# Designing a minibinder against a PadR-like regulator

The target, a PadR-like family transcriptional regulator from Pseudonocardiaceae: MGAPKQPLTPLAMAILELLHERPMHPYEMTQIMRYRRVDYRVKLRPGSLYHTVERLDGQGLIEVVDTQRQGRRPERTVYGMTEHGRDVFTAQVHQMVATPADEYPEFPVALSALGELTPEEAVEQLKMRVMNLRARLAADQVVIEQVTADNLPPMYWIDYAYSHHQRKSELDFTQQLIEDLESGRMPWPDESGHHLAIVKDEKNDKTG

The starting minibinder, 78 residues long: MTEEERKKRADEVMEETEKILDRVMSSSSSSSSSSSSERRRYVLSDLRILHERAKNAKTQREFERLVFVMFRIAYFGP

Backbone model:
């Protein structure tokens, strides 16, 4: 059995990670993903979990390990990760760690079209984004303070630390962008918005 | 660790993670109490399942994986 023809999706990885802990049936997986807040990292669409389980089973990455029957109640199939599934999961982790994926977040798309707004509209919306980012960072800080005070080893929460770092970086970038727009350092691209030619002082490039 | 040492450590982890869960949830005490009680119950049930698995872990690697998860859900599950 060679490598899968397509990379494992984030949902597939999340399912395999759960099954790495213990065998489960799909109903359990859905509940655990909700209550452990896995849906913060992995988009969980209606029905996609059951389809992904079927696909992983068909690929031999998981298998039925027990059918828990209780009289005439609907059958609940318990899945476990196969040895092949463990190998593929580990290989995918190696790849995900080593090779940055092409991710397509929304904000860069919004930024590429920022000029469709007036400068005043753009700043107003960016300030709203700052407020939303600050609210999320404040909520995260409550847990960060507790893990720090308890000296929880960093590997227990390194993924959370990364997400927090990324959100802080976005806040810093957004705040700087607002400053640049409000100060005039970043001219708006309208019919008079070619101030780069004014700021471009060619005489400064005289290197004797 | 021996199997007996892992069982003793699993019991300590369960007690510790239950205390962490209660502390984390009380620090967000401004939220709805009925919704918070339901969430606590689900996380605690998850911890109890993991506790039993950790007590019966056959390898040190399996034990460490289960303990790792127990701490994560105690802090970040609420």
């Amino acid at each position: 059995m060679g490598a899968p023809k397509q990379p494992l999706t984030p949902l597939a990885m999340a399912i395999l990670e759960l099954l790495h802990e213990r065998p489960m049936h799909p109903y359990e997986m859905t509940q655990i993903m909700r209550y452990r807040r896995v849906d913060y990292r992995v988009k969980l669409r209606p029905g996609s979990l059951y389809h992904t389980v079927e696909r992983l089973d068909g690929q031999g990455l998981i298998e039925v390990v027990d059918t828990q029957r209780q009289g005439r109640r609907p059958e609940r199939t318990v899945y476990g990760m196969t040895e092949h599934g463990r190998d593929v999961f580990t290989a995918q982790v190696h790849q995900m760690v080593a090779t940055p994926a092409d991710e397509y977040p929304e904000f860069p798309v919004a930024l590429s079209a920022l000029g469709e707004l007036t400068p005043e509209e753009a700043v107003e919306q960016l300030k709203m984004r700052v407020m939303n980012l600050r609210a999320r960072l404040a909520a995260d800080q409550v847990v960060i303070e507790q893990v720090t005070a308890d000296n929880l080893p960093p590997m227990y929460w390194i993924d959370y630390a990364y997400s927090h770092h990324q959100r802080k970086s976005e806040l810093d970038f957004t705040q700087q962008l607002i400053e640049d727009l409000e100060s005039g350092r970043m001219p708006w691209p309208d019919e008079s918005g070619h101030h780069l030619a004014i700021v471009k002082d060619e005489k400064n490039d005289k290197t004797g | 660790m021996t199997e007996e040492e892992r069982k003793k450590r699993a019991d300590e982890v369960m007690e510790e993670t239950e205390k962490i869960l209660d502390r984390v949830m009380s620090s967000s005490s401004s939220s709805s109490s009925s919704s918070s009680s339901e969430r606590r119950r689900y996380v605690l049930s998850d911890l109890r399942i993991l506790h039993e698995r950790a007590k019966n872990a056959k390898t040190q690697r399996e034990f460490e994986r289960l303990v790792f998860v127990m701490f994560r859900i105690a802090y970040f599950g609420p």

The site spans two mostly helical stretches of the target. His20 to Arg41 is rich in arginine and includes Ile32 and Tyr35, while Val143 to Tyr160 mixes hydrophobic, polar and acidic residues. The binder's helix 2 meets the first stretch, helix 1 meets the second, and helix 3 reaches both.

All structures and outcomes here are computed by structure prediction, and nothing has been measured. Each design mutates the running best binder, initially the starting sequence.

## Design 1

What does p.Tyr42Phe + p.Asp46Glu + p.Gly77Ser do?

Prediction: The modelled interface improves, making this the running best. On helix 2, Phe42 keeps its contact with target Tyr35 and adds Gln31 and Ile32. The longer Glu46 retains the salt bridge to target Arg36, adds one to Arg22 and touches Ile32. In the tail, Ser77 gains a backbone hydrogen bond to target Arg37. Any of the three may contribute.

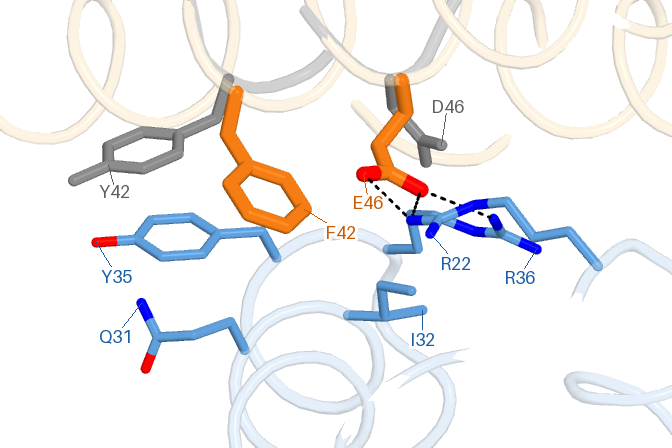
Mutations p.Tyr42Phe + p.Asp46Glu, with old side chains gray, new ones orange, and target Arg22, Gln31, Ile32, Tyr35 and Arg36 blue. These views use one predicted model apiece and draw its polar contacts as dashes; some don't hold up in repeat predictions, and the text doesn't count them.

## Design 2

How does p.Val43Leu fare?

Prediction: It is predicted to stabilize the complex and is carried forward. On helix 2, Val43 only grazes target Tyr35, whereas leucine rests against it, probably thanks to its longer hydrophobic reach.

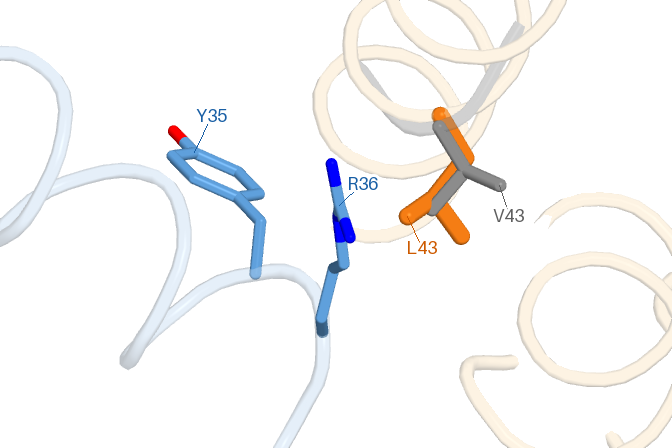
Mutation p.Val43Leu beside target Tyr35 and Arg36.

## Design 3

What happens with p.Arg72Met?

Prediction: The modelled interface deteriorates sharply. From helix 3, Arg72 forms a salt bridge with target Asp159, hydrogen-bonds to the Tyr156 backbone and lies against Tyr160. Methionine makes only glancing contacts, and the binder shifts. Arginine's interactions apparently outweigh any repulsion from nearby target Arg41.

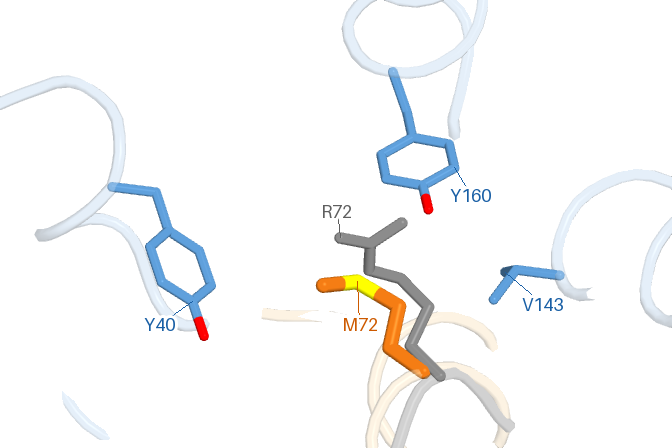
Mutation p.Arg72Met near target Tyr40, Val143 and Tyr160, with the old binder overlaid on the variant's pose.

## Design 4

What follows from p.Leu43Glu + p.Glu46Lys?

Prediction: The pair is predicted to destabilize the complex severely, and the binder cannot be placed reliably. Lys46 may repel target Arg22 and Arg36, and Glu43 may suit target Tyr35 less than leucine does, but these effects cannot be separated.

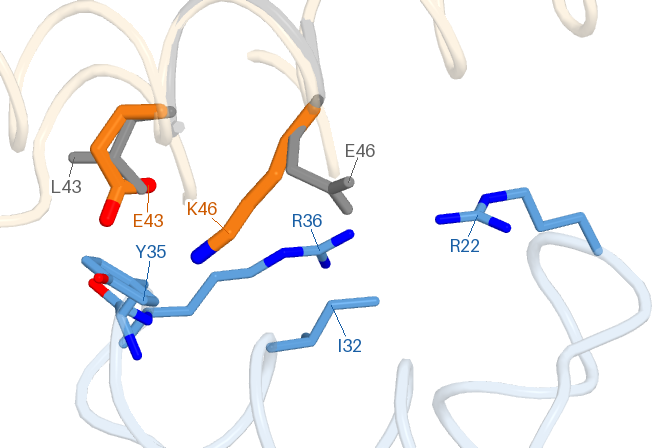
Mutations p.Leu43Glu + p.Glu46Lys overlaid on the earlier pose, with target Arg22, Ile32, Tyr35 and Arg36.

## Design 5

What about p.Phe71Tyr + p.Arg72Glu + p.Ser77Asp?

Prediction: The modelled interface deteriorates greatly. Binder position 71 still touches target Leu152 and Tyr156, but Glu72 faces target Asp159 with a like charge, and the tail loses its hydrogen bonds to target Arg37. Design 3 makes the loss of Arg72 a likely contributor.

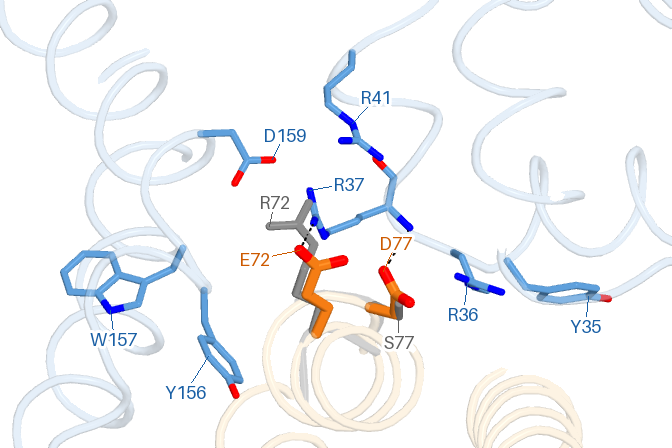
Mutations p.Arg72Glu + p.Ser77Asp among target residues including Arg36, Arg37, Arg41 and Asp159.

## Design 6

What is the effect of p.Glu46Tyr?

Prediction: It is predicted to destabilize the complex. Tyrosine lies against target Arg22, Ile32 and Arg36 and hydrogen-bonds to Glu21, but both salt bridges disappear. These arginines seem to favor a negative charge over a neutral ring.

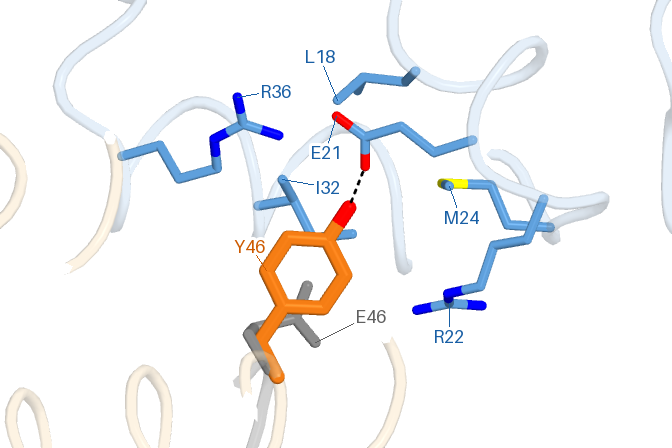
Mutation p.Glu46Tyr among target residues including Glu21, Arg22, Ile32 and Arg36.

## Design 7

How does p.Phe42Tyr + p.Phe68Tyr + p.Pro78Glu compare?

Prediction: The modelled interface deteriorates. Both tyrosines keep their predecessors' contacts, while binder positions 77 and 78 lose their backbone hydrogen bonds to target Arg37. Removing the rigid proline may loosen the tail, though that mutation is not tested alone.

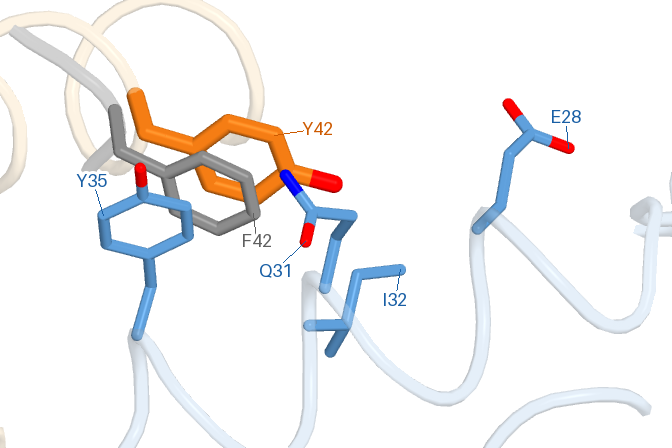
Mutation p.Phe42Tyr beside target Glu28, Gln31, Ile32 and Tyr35.

## Design 8

What does p.Arg53Trp do?

Prediction: Tryptophan is predicted to destabilize the complex severely, leaving no trustworthy bound arrangement. Arg53, on helix 2, lies along target Arg22, where a bulky, rigid ring may be hard to accommodate.

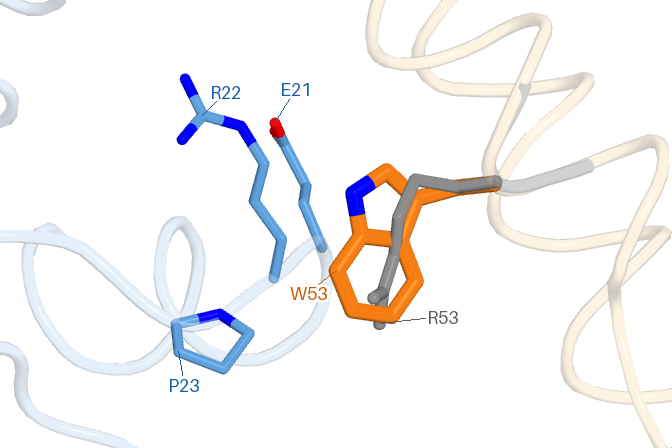
Mutation p.Arg53Trp overlaid on the earlier pose, with target Glu21, Arg22 and Pro23.

## Design 9

What comes of p.Val69Tyr + p.Arg72Trp + p.Ser77Phe?

Prediction: The modelled interface deteriorates drastically, and the binder's placement becomes uncertain. Large rings replace the partners of target Glu21, Asp159 and Arg37, respectively. Crowding and the missing Arg72 salt bridge are both plausible causes.

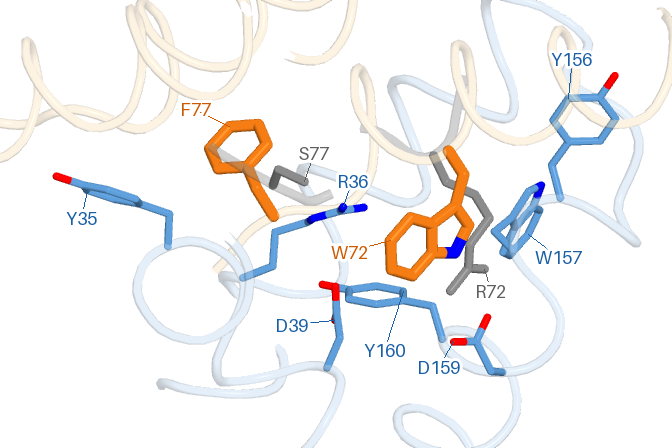
Mutations p.Arg72Trp + p.Ser77Phe with target residues including Tyr35, Arg36, Tyr156 and Asp159.

## Design 10

How does p.Leu50Phe fare?

Prediction: It is predicted to destabilize the complex strongly. Either side chain reaches target Glu21 from helix 2, although binder Arg65 now loses touch with target His20. The contacts do not explain so large an effect.

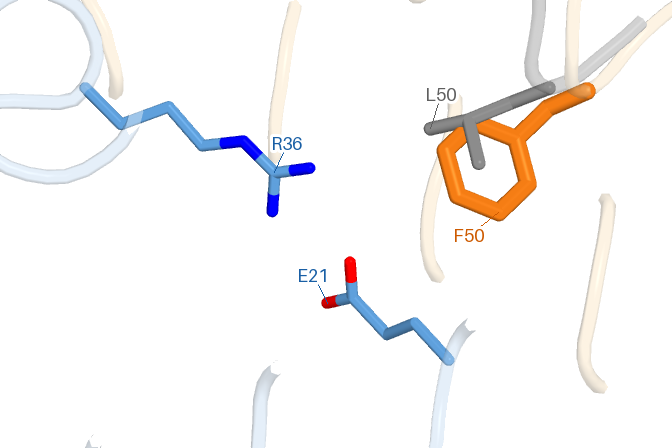
Mutation p.Leu50Phe near target Glu21 and Arg36.

## Design 11

What happens with p.Tyr75Glu?

Prediction: The modelled interface deteriorates. On helix 3, Tyr75 covers target Gln146, Val147 and Leu152 and hydrogen-bonds to Asp150. Glutamate keeps much of that contact and bonds to target Gln146, which loses its bonds to binder Arg23 and Ser27. Trading a ring for a negative charge beside target Asp150 is the probable cost.

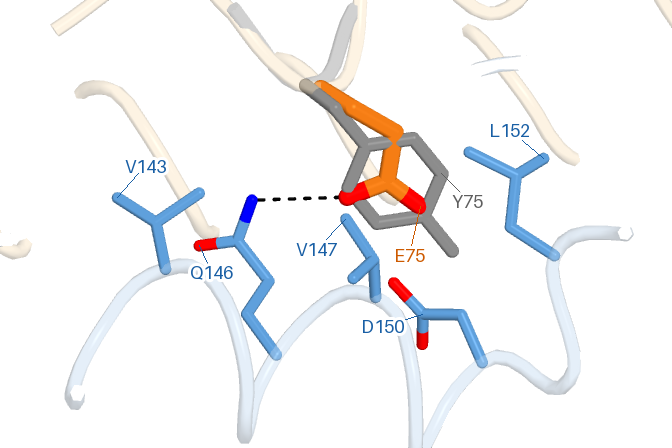
Mutation p.Tyr75Glu with target Val143, Gln146, Val147, Asp150 and Leu152.

## Design 12

What about p.Val67Ile?

Prediction: The modelled interface is essentially unchanged, and the running best stays. Both residues merely brush target Tyr156 from helix 3, so the extra carbon probably has little to engage.

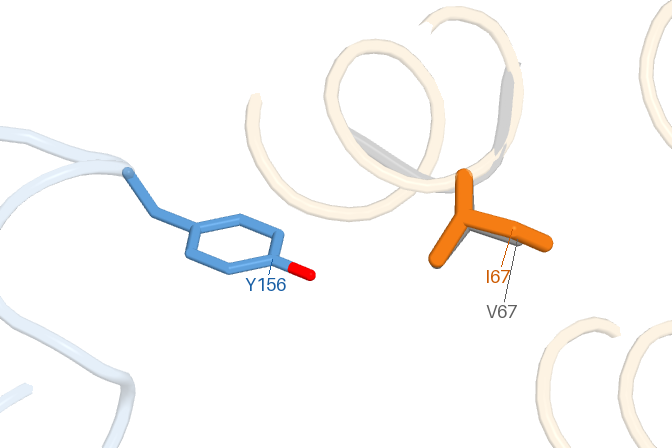
Mutation p.Val67Ile near target Tyr156.

## Design 13

What follows from p.Arg53Glu + p.Ser77Asp?

Prediction: Together they are predicted to destabilize the complex greatly. Glu53 touches target Arg22 without forming a salt bridge. Asp77 stays against target Arg36, but the tail's hydrogen bonds to target Arg37 vanish, as in design 5. Placing acids near arginines seems insufficient, though neither mutation can be blamed individually.

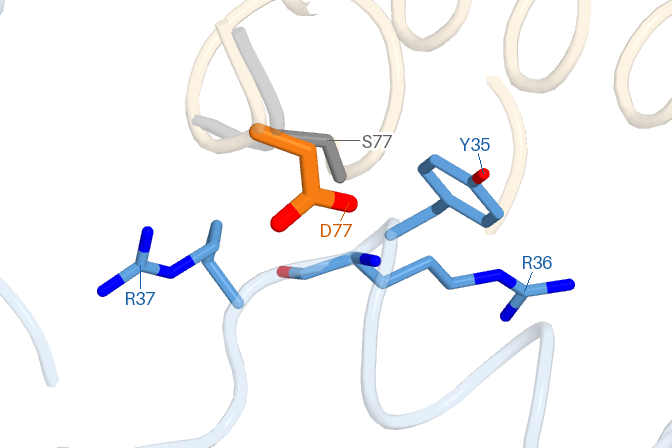
Mutation p.Ser77Asp beside target Tyr35, Arg36 and Arg37.

## Design 14

How does p.His51Ala + p.Phe68Lys compare?

Prediction: The modelled interface improves, and both mutations join the running best. Position 51, on helix 2, makes no consistent target contact before or after. On helix 3, Lys68 leans on target Tyr156 as phenylalanine does. The contacts leave the gain unexplained.

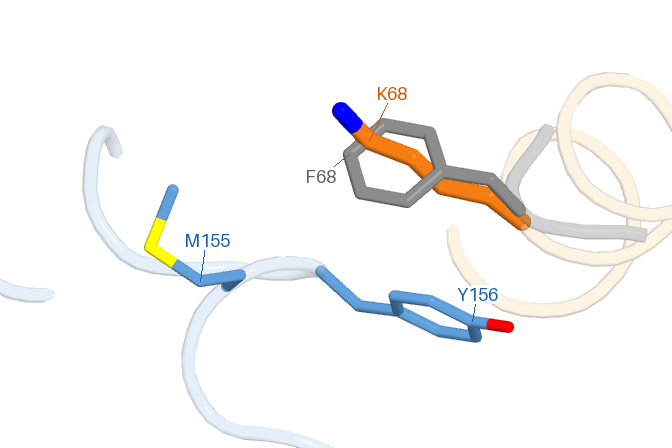
Mutation p.Phe68Lys beside target Met155 and Tyr156.

## Design 15

What is the effect of p.Val67Pro?

Prediction: The complex is predicted to be about as stable, so Val67 stays. Although proline often disrupts helices, this position still just skims target Tyr156.

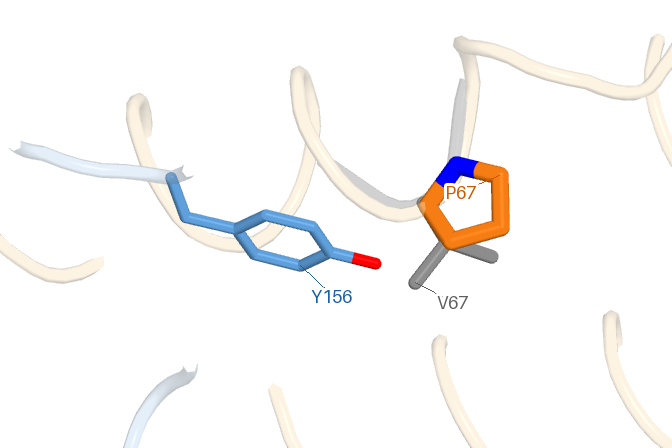
Mutation p.Val67Pro near target Tyr156.

## Design 16

What does p.Tyr75Phe do?

Prediction: The modelled interface holds roughly steady, and Tyr75 is retained. Phenylalanine keeps most of the packing, including target Val147 and Leu152, but loses the hydrogen bond to Asp150. Binder Arg23 also releases target Gln146. Together with design 11, this suggests that the ring matters more than its hydroxyl.

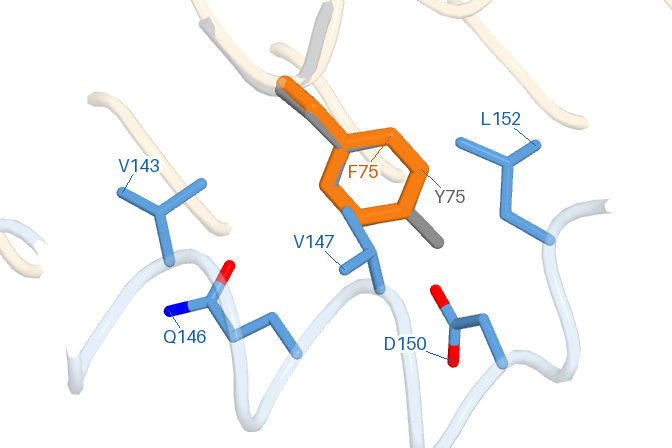
Mutation p.Tyr75Phe with target Val143, Gln146, Val147, Asp150 and Leu152.

## What does this target want from a binder?

The overall best is design 14: MTEEERKKRADEVMEETEKILDRVMSSSSSSSSSSSSERRRFLLSELRILAERAKNAKTQREFERLVKVMFRIAYFSP

It carries p.Tyr42Phe + p.Val43Leu + p.Asp46Glu + p.His51Ala + p.Phe68Lys + p.Gly77Ser. Its interface is modelled with confidence and improves greatly on the start.

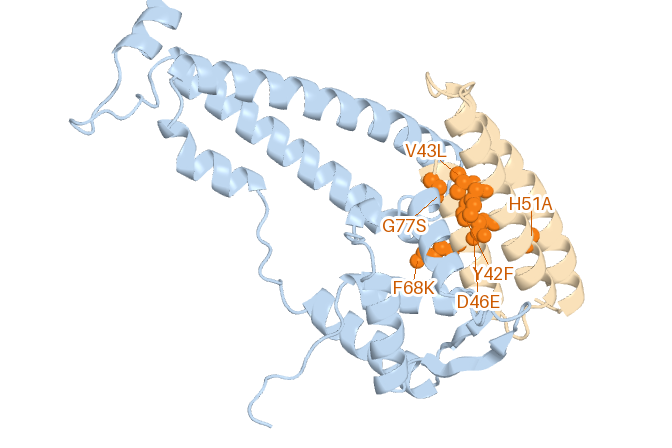
The final complex, with the target pale blue, the binder pale orange and mutated side chains as orange spheres.

On binder helix 2, the predictions favor glutamate at 46, pairing with target Arg22 and Arg36, and hydrophobic side chains against target Tyr35: leucine at 43 and, less certainly, phenylalanine at 42.

On helix 3, they favor arginine at 72, facing target Asp159, and an aromatic ring at 75, over target Val147 and Leu152. Binder Phe71 and Phe76 extend that hydrophobic contact, though neither is tested alone. The preferred tail, Ser77 and Pro78, offers its backbone to target Arg37.

The predictions argue against replacing binder Arg72, removing the negative charge at 46, putting bulky rings at 50 or 53, or placing an acid at 75. Acids in the tail also look unfavorable, although they are seen only alongside other mutations.